A helical surface on which oily side chains lie among charged ones poses a chemical problem: a partner must cover the oily groups without stranding the charges away from water. Here that surface belongs to a hemerythrin-like domain-containing protein from Betaproteobacteria, and the partner is a 92-residue minibinder. All structures and binding effects are computed, and none has been tested by experiment.

Target: MRPLRPGRAPVPSPKPLETTMNRIAEFNAEANAVTDREHEEQLRLLQALSDAVERQAAASEVASMLEALISYSEAHFMSEELLMRMKSYDDYEDHQDDHVNMLTSMQFMAVAHEAGHTALIPGKVHDVLNFITLHIATRDKRLADYLRLGN

Starting binder: MSKFLNRKELLDKIFEVIKKNQKSPPLTEEQIVSLLFIAVVLIRPEGFPDITLEEYKNKVKKRAPKGIDEKVIEEIAEVVYDIVQENKKKSQ

This is the structural model for those sequences.
């Protein structure tokens, strides 16, 4: 019997638009499927933020996107950290350090926007997207494997 | 400047609620993790709205995973609400 492959390839192109509010409000309790959708939404918010800055969207629109990104990311990281603590996950601190690094980068973007340096945001989004991609492929995969093995 | 939630304090308090409510039926890990996610997402909308505890509890109850005692849902929501209100005071 072959085990299921953990960390299977990401979902294909997402369906056209649900609003950010509707997606957040409708996120479901089933942890593994919810975690994959949480990653998708986080990446979408980051890309949408970069695209909006490059389009020179209004300052209030950028501020709203930053608030949504940060709020969503805090919720996502909190849920993972709760799960890690519930399972006595042995790599908790290194995983949490990545979460701190990502939130710090998002705060940098908010500070840059408040200071009138919004043009810095697309470069920082690129850096955070690369970091999150590696984080998912390494830290999150390790956690998923840990949980799959009955922990 | 936006301030992050104190995740350690929040998780410590959530664990106390879980321990207090370990009776039958026991909450699954999936139920608890998803309830926390929903509670944290729903308290931090864009901007800084002035939501009451009762309004917030009702929002969380509507979206909570099935099979969780409403009292537990309310306790989790209250923990999240109190920490966010504490952060608002520090930001002022």
């Amino acid at each position: 019997m072959r085990p299921l492959r953990p960390g299977r390839a990401p979902v294909p192109s997402p369906k056209p638009l649900e609003t950010t509010m509707n997606r957040i409000a409708e996120f479901n309790a089933e942890a593994n499927a919810v975690t994959d959708r949480e990653h998708e939404e986080q990446l979408r918010l980051l890309q949408a933020l970069s695209d909006a800055v490059e389009r020179q969207a209004a300052a209030s629109e950028v501020a709203s996107m930053l608030e949504a990104l940060i709020s969503y990311s805090e919720a996502h990281f909190m849920s993972e950290e709760l799960l890690m603590r519930m399972k006595s996950y042995d790599d908790y601190e290194d995983h949490q350090d990545d979460h701190v690094n990502m939130l710090t980068s998002m705060q940098f973007m908010a500070v840059a926007h408040e200071a009138g340096h919004t043009a810095l945001i697309p470069g920082k989004v690129h850096d955070v997207l690369n970091f999150i991609t590696l984080h998912i492929a390494t830290r999150d995969k390790r956690l998923a494997d840990y949980l799959r093995l009955g922990n | 400047m936006s301030k992050f939630l104190n995740r350690k304090e929040l998780l410590d308090k959530i664990f106390e609620v879980i321990k207090k409510n370990q009776k039958s039926p026991p909450l699954t890990e999936e139920q608890i993790v998803s309830l926390l996610f929903i509670a944290v997402v729903l308290i931090r909308p864009e901007g800084f709205p002035d939501i009451t505890l009762e309004e917030y509890k009702n929002k969380v109850k509507k979206r909570a995973p099935k099979g969780i005692d409403e009292k537990v849902i309310e306790e989790i929501a209250e923990v999240v609400y109190d920490i966010v209100q504490e952060n608002k005071k520090k930001s002022q």

The binder starts with its first two helices against the target. Each design alters the template, meaning the best binder so far, and is compared with it.

## Design 1: position 12

Q: What does D12E, a slightly longer acid in the first helix, do?

A: Predicted binding is weaker. Binder Asp12 forms a salt bridge with target Arg85, which Glu12 only grazes. Binder Leu11 and Phe15 also lose their packing on that arginine, suggesting that reach matters as well as charge. The template stays.

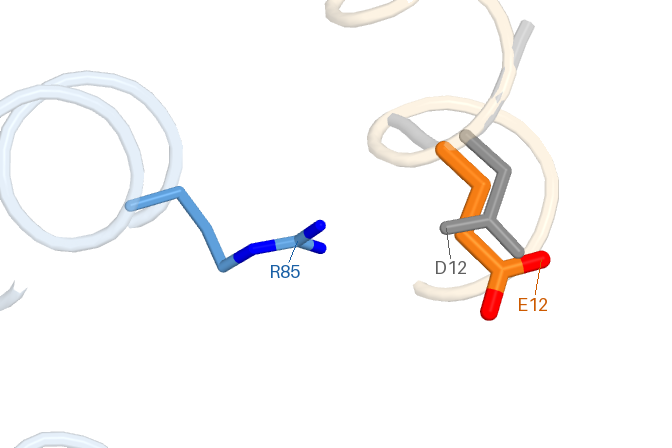
D12E beside target Arg85, with the old side chain gray, the new one orange and target residues blue. In every panel, a dashed line is a polar contact in that particular model; the discussion ignores those that don't recur across predictions.

## Design 2: positions 15, 33 and 72

Q: How does F15Y/V33E/V72I fare?

A: Predicted affinity increases. In the second helix, binder Val33 touched target Ser79, Leu82 and Leu83. Glu33 gives up Leu82 but reaches Val34 and hydrogen-bonds to Asn32 and Thr35, despite the target's acidic Glu38 and Glu80 nearby. Binder Tyr15 keeps the phenylalanine's contacts with target Arg85 and Met86 but loses Leu82. Binder position 72 has no lasting target contact either way. No single change can take the credit, and all three enter the template.

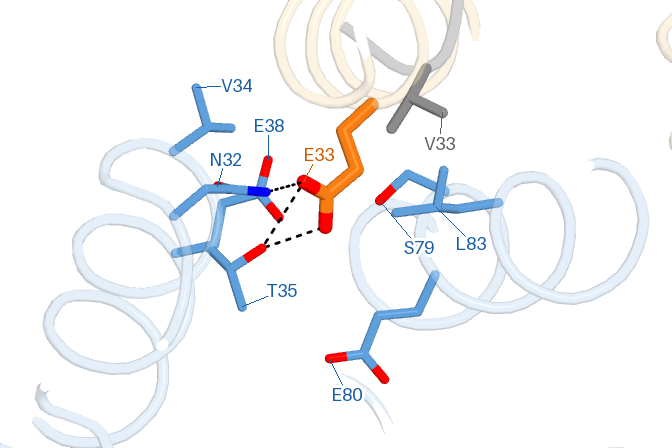
V33E among target Asn32, Val34, Thr35, Glu38, Ser79, Glu80 and Leu83.

## Design 3: position 7

Q: What follows from R7F, an aromatic ring in the first helix?

A: Computed binding goes down sharply, and the complex cannot be modelled reliably. Binder Arg7 lies against target Met78 and forms a salt bridge with Glu81. Phenylalanine could supply packing but no charge, a likely reason for the loss.

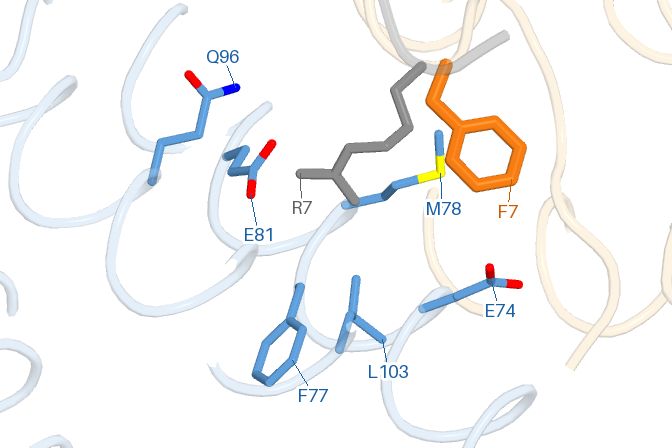
R7F laid onto the template's pose, near target Glu74, Phe77, Met78 and Glu81.

## Design 4: position 36

Q: What happens with L36Q in the second helix?

A: The predicted effect is strongly negative. Binder Leu36 rests on target Met78, Ser79 and Leu82, whereas the glutamine version finds no dependable placement. A polar amide is probably costly to bury in this mostly oily patch.

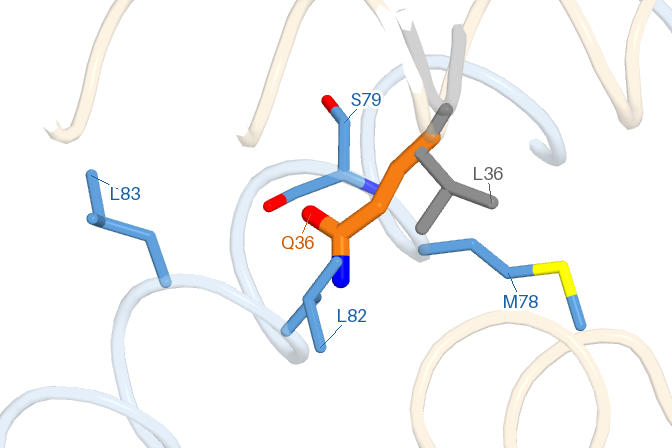
L36Q laid onto the template's pose, with target Met78, Ser79, Leu82 and Leu83.

## Design 5: position 33

Q: What does E33I, a return to a branched hydrocarbon, do?

A: Predicted binding is about the same. Binder Ile33 touches only target Leu83, giving up the hydrogen bonds to Asn32 and Thr35 but also removing a charge near Glu38 and Glu80. These effects may cancel, so the hydrogen bonds appear dispensable. The template keeps Glu33.

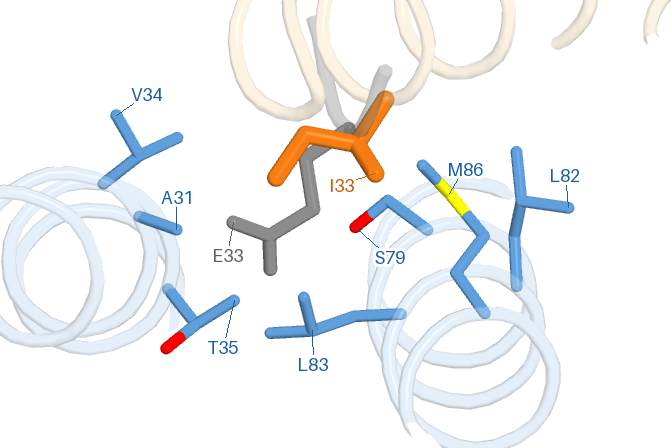
E33I near target Val34, Thr35, Ser79 and Leu83.

## Design 6: position 37

Q: How does F37L, a smaller hydrophobic residue in the second helix, compare?

A: Predicted affinity decreases greatly, with no trustworthy model of the complex. The ring of binder Phe37 spans target Glu38, Tyr72, Ala75 and His76. Leucine presumably lacks the broad, flat face needed to fill that space.

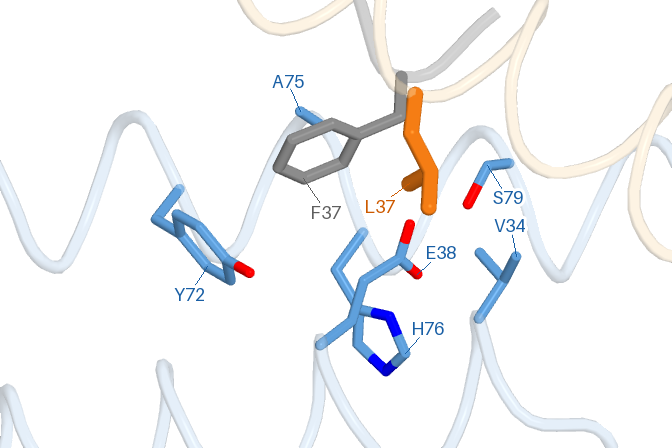
F37L laid onto the template's pose, among target Glu38, Tyr72, Ala75 and His76.

## Design 7: position 10

Q: What comes of L10K in the first helix?

A: Predicted binding is much weaker. Binder Leu10 packs against target Met78, and with lysine the binder's position becomes uncertain. A charged tip is probably a poor neighbour for the nonpolar methionine.

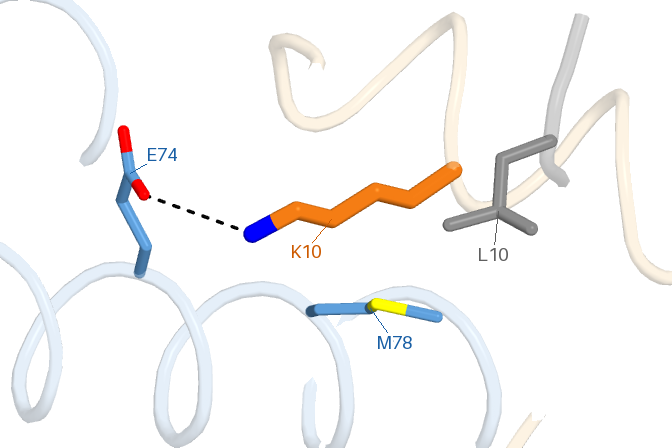
L10K with target Glu74 and Met78.

## Design 8: position 46

Q: What does E46T do in the loop after the second helix?

A: Computed binding drops steeply. Binder Glu46 sits near the like-charged target Glu67, while Thr46 touches that residue and hydrogen-bonds to it. Elsewhere, binder Glu29 loses target Leu147. The local chemistry looks improved, so the contacts do not explain the size of the loss. Glu46 stays.

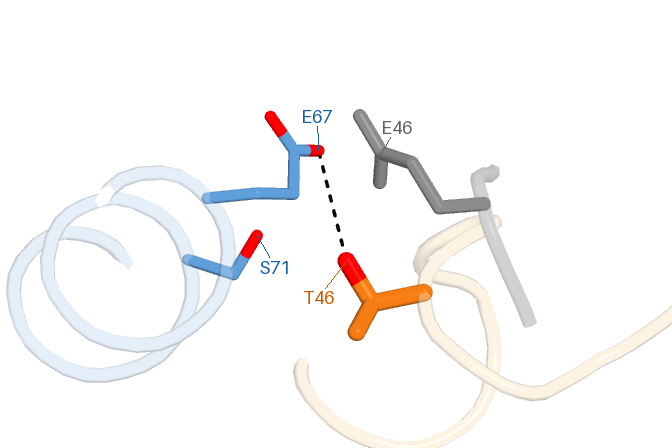
E46T near target Glu67 and Ser71, with the old binder laid onto the new pose.

## Design 9: position 10

Q: How does arginine fare here, in L10R?

A: The predicted effect is heavily negative, and no convincing complex emerges. As with lysine, a positive charge replaces the leucine that covers target Met78. Together the results suggest that this binder position needs a nonpolar side chain.

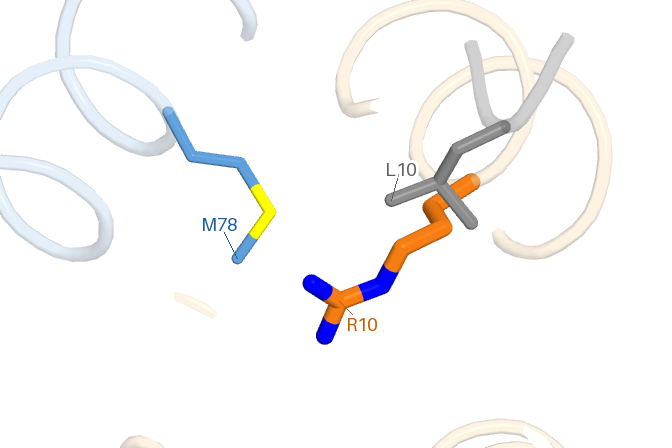
L10R beside target Met78.

## Design 10: positions 5, 7 and 40

Q: What is the result of L5N/R7K/V40A?

A: Predicted affinity falls a long way, leaving the binding arrangement unresolved. Binder Leu5, Arg7 and Val40 all touch target Met78, and Val40 also meets Ala75. Lysine keeps the charge that pairs with target Glu81, but asparagine is polar and alanine small. Thinner coverage of Met78 is a plausible cause, though the changes cannot be separated.

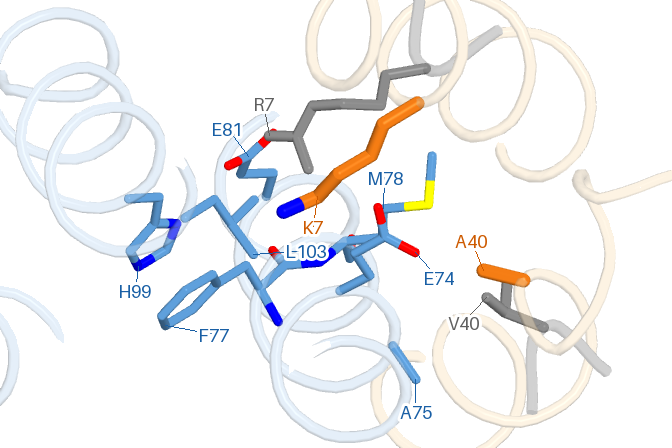
R7K/V40A laid onto the template's pose, with target Glu74, Ala75, Met78 and Glu81.

## Design 11: position 11

Q: What does L11I, a swap of isomers in the first helix, bring?

A: Predicted binding is far weaker. Binder Leu11 and Ile11 both touch target Glu81, Leu82 and Arg85, so the contacts offer no explanation. Isoleucine branches closer to the backbone, which may suit the helix or its packing less well.

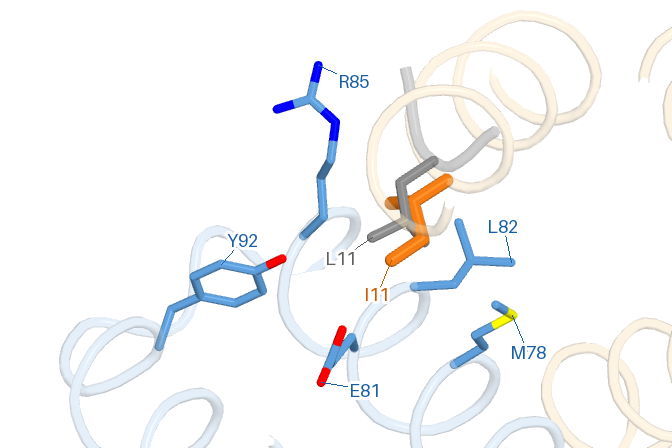
L11I among target Met78, Glu81, Leu82 and Arg85.

## Design 12: position 30

Q: What happens with E30A near the start of the second helix?

A: Computed binding goes down a great deal, and the model cannot place the binder with assurance. Binder Glu30 lies against target Asn32 and Val34 and hydrogen-bonds to the backbone of Ala33. Alanine has neither the reach nor the polar tip, so an anchor may be lost.

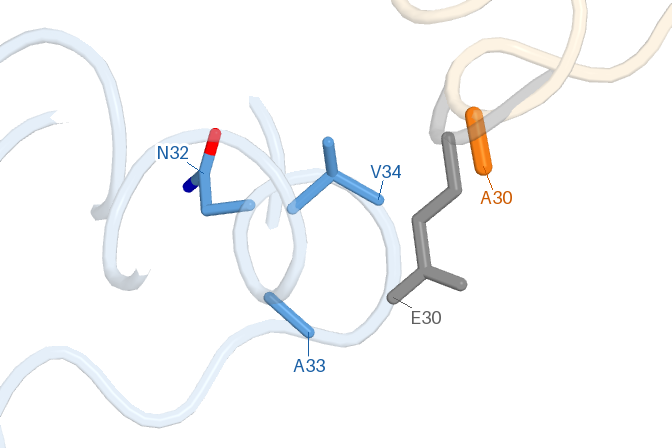
E30A with target Asn32, Ala33 and Val34.

## Design 13: positions 5, 7 and 29

Q: How does L5M/R7W/E29A turn out?

A: The predicted effect is severely negative, with no reliable bound structure. Binder Leu5 and Arg7 had touched target Met78, and binder Glu29 had rested on target Leu83, Lys87 and Leu147. The changes remove the charges that pair with target Glu81 and Lys87. That could explain the loss, but no change is isolated.

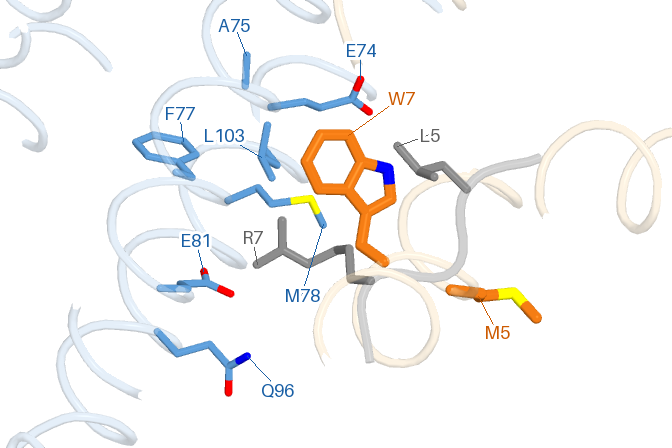
L5M/R7W near target Glu74, Phe77, Met78 and Glu81.

## Design 14: positions 17, 33 and 34

Q: What does V17I/E33I/S34D do?

A: Predicted affinity decreases. Binder Ile33 touches target Ser79 and Leu83 without the glutamate's hydrogen bonds. Binder Ser34 brushed target Val34, while Asp34 makes no lasting contact, and neither residue at binder position 17 does. Since E33I alone is neutral, suspicion falls on the other changes or the combination.

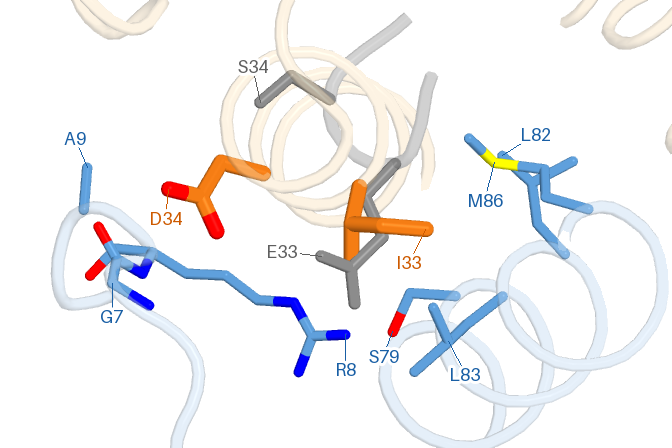
E33I/S34D, with target residues including Ser79, Leu82, Leu83 and Met86.

## Design 15: position 30

Q: How does a bulkier hydrocarbon fare here, in E30I?

A: Predicted binding is considerably weaker. Binder Ile30 fails to hold the glutamate's contacts with target Asn32, Ala33 and Val34, and binder Glu33 loses its hydrogen bond to target Asn32. Together with the alanine result, this points to a need for a long, polar side chain.

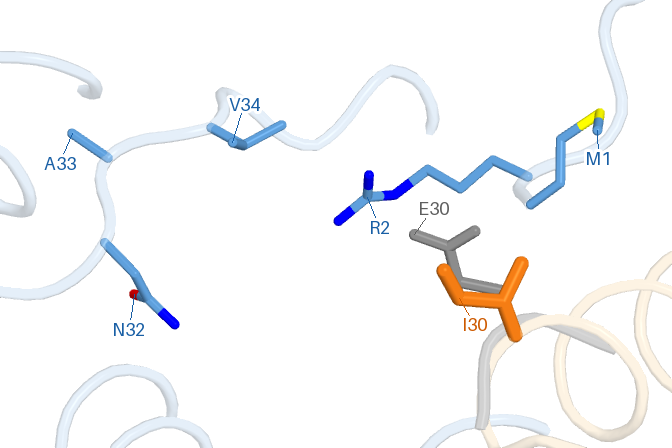
E30I near target Asn32, Ala33 and Val34.

## Design 16: position 58

Q: What follows from N58D in the third helix?

A: Computed binding goes up. Neither Asn58 nor Asp58 of the binder keeps contact with the target. Elsewhere, binder Phe4 gains target Glu74 and binder Val40 loses target Met78, which does not readily explain the gain. The effect may be indirect, through the binder's fold or charge. N58D joins the template.

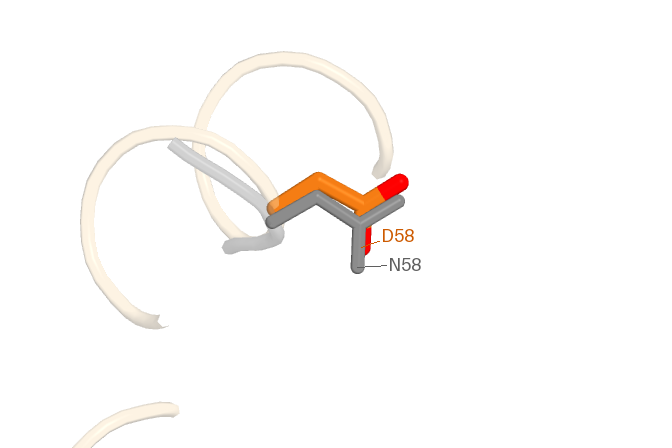
N58D, with no target residue close enough to be drawn.

## Design 17: positions 5, 29 and 30

Q: What comes of L5M/E29T/E30N?

A: Predicted affinity decreases sharply. Binder Met5 touches target Met78 in place of the leucine's packing and backbone hydrogen bond with Glu74. Binder Thr29 keeps target Leu83 but loses Leu147 and the Lys87 salt bridge. Binder Asn30 keeps target Val34 but loses Asn32 and Ala33. The shorter, uncharged replacements for the glutamates may be responsible, though the blame cannot be divided.

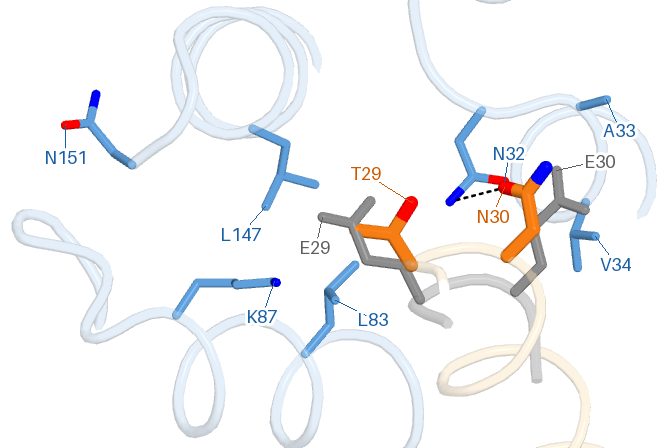
E29T/E30N with target Asn32, Ala33, Val34, Leu83, Lys87 and Leu147.

## Design 18: position 36

Q: What does methionine do here, in L36M?

A: The predicted effect is strongly positive. Binder Met36 touches the same target residues as leucine: Met78, Ser79 and Leu82. Binder Phe4 and Glu33 even shed some packing, so added contacts are not the explanation. Methionine is flexible like glutamine but nonpolar like leucine, and may fit the patch more snugly. L36M enters the template.

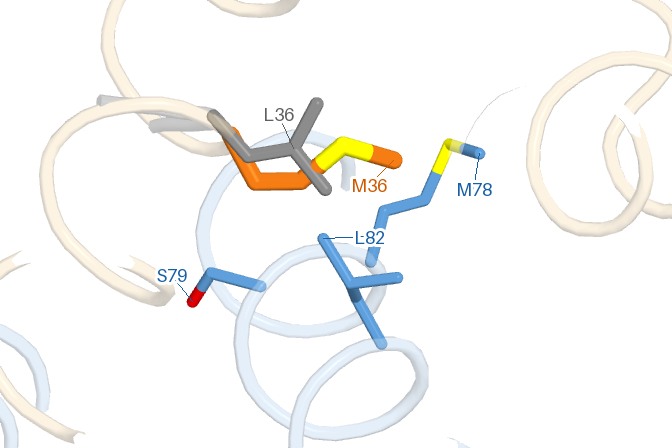
L36M against target Met78, Ser79 and Leu82.

## What the target wants

The best design overall carries F15Y/V33E/L36M/N58D/V72I. Its predicted binding is far stronger than that of the starting binder, and its interface is modelled with confidence.

Final binder: MSKFLNRKELLDKIYEVIKKNQKSPPLTEEQIESLMFIAVVLIRPEGFPDITLEEYKDKVKKRAPKGIDEKIIEEIAEVVYDIVQENKKKSQ

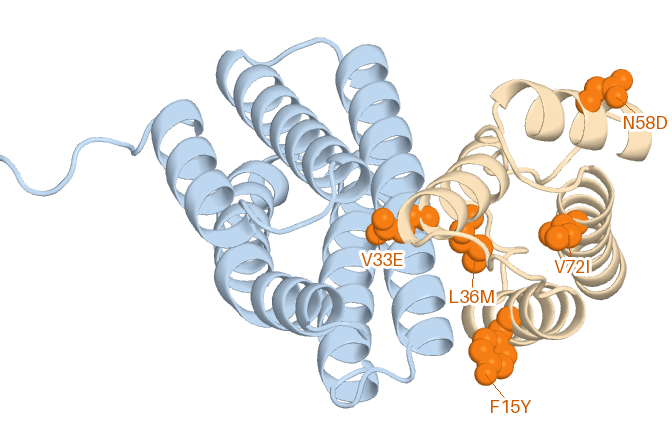
The whole final complex, with the target pale blue, the binder pale orange and side chains that differ from the start as orange spheres.

The predictions favor a nonpolar centre over target Met78 and Leu82, built from binder Leu10, Leu11, Met36 and Val40. Shape counts as well: methionine does best of the residues tried at 36, leucine beats isoleucine at 11, and position 37 prefers an aromatic ring against target Tyr72, Ala75 and His76.

Around that centre, they favor polar side chains of the right length. Binder Arg7 pairs with target Glu74 and Glu81, binder Asp12 with target Arg85, and binder Glu30 reaches target Asn32 and Val34. Binder Glu29 pairs with target Lys87, though it is only ever changed alongside other residues. Position 33 accepts glutamate or isoleucine, while Glu46 and Asp58 are preferred for reasons the contacts leave open.

The predictions argue against positive charge at binder position 10, an amide at 36, a smaller side chain at 37, a longer acid at 12, and hydrocarbon replacements at 7 or 30.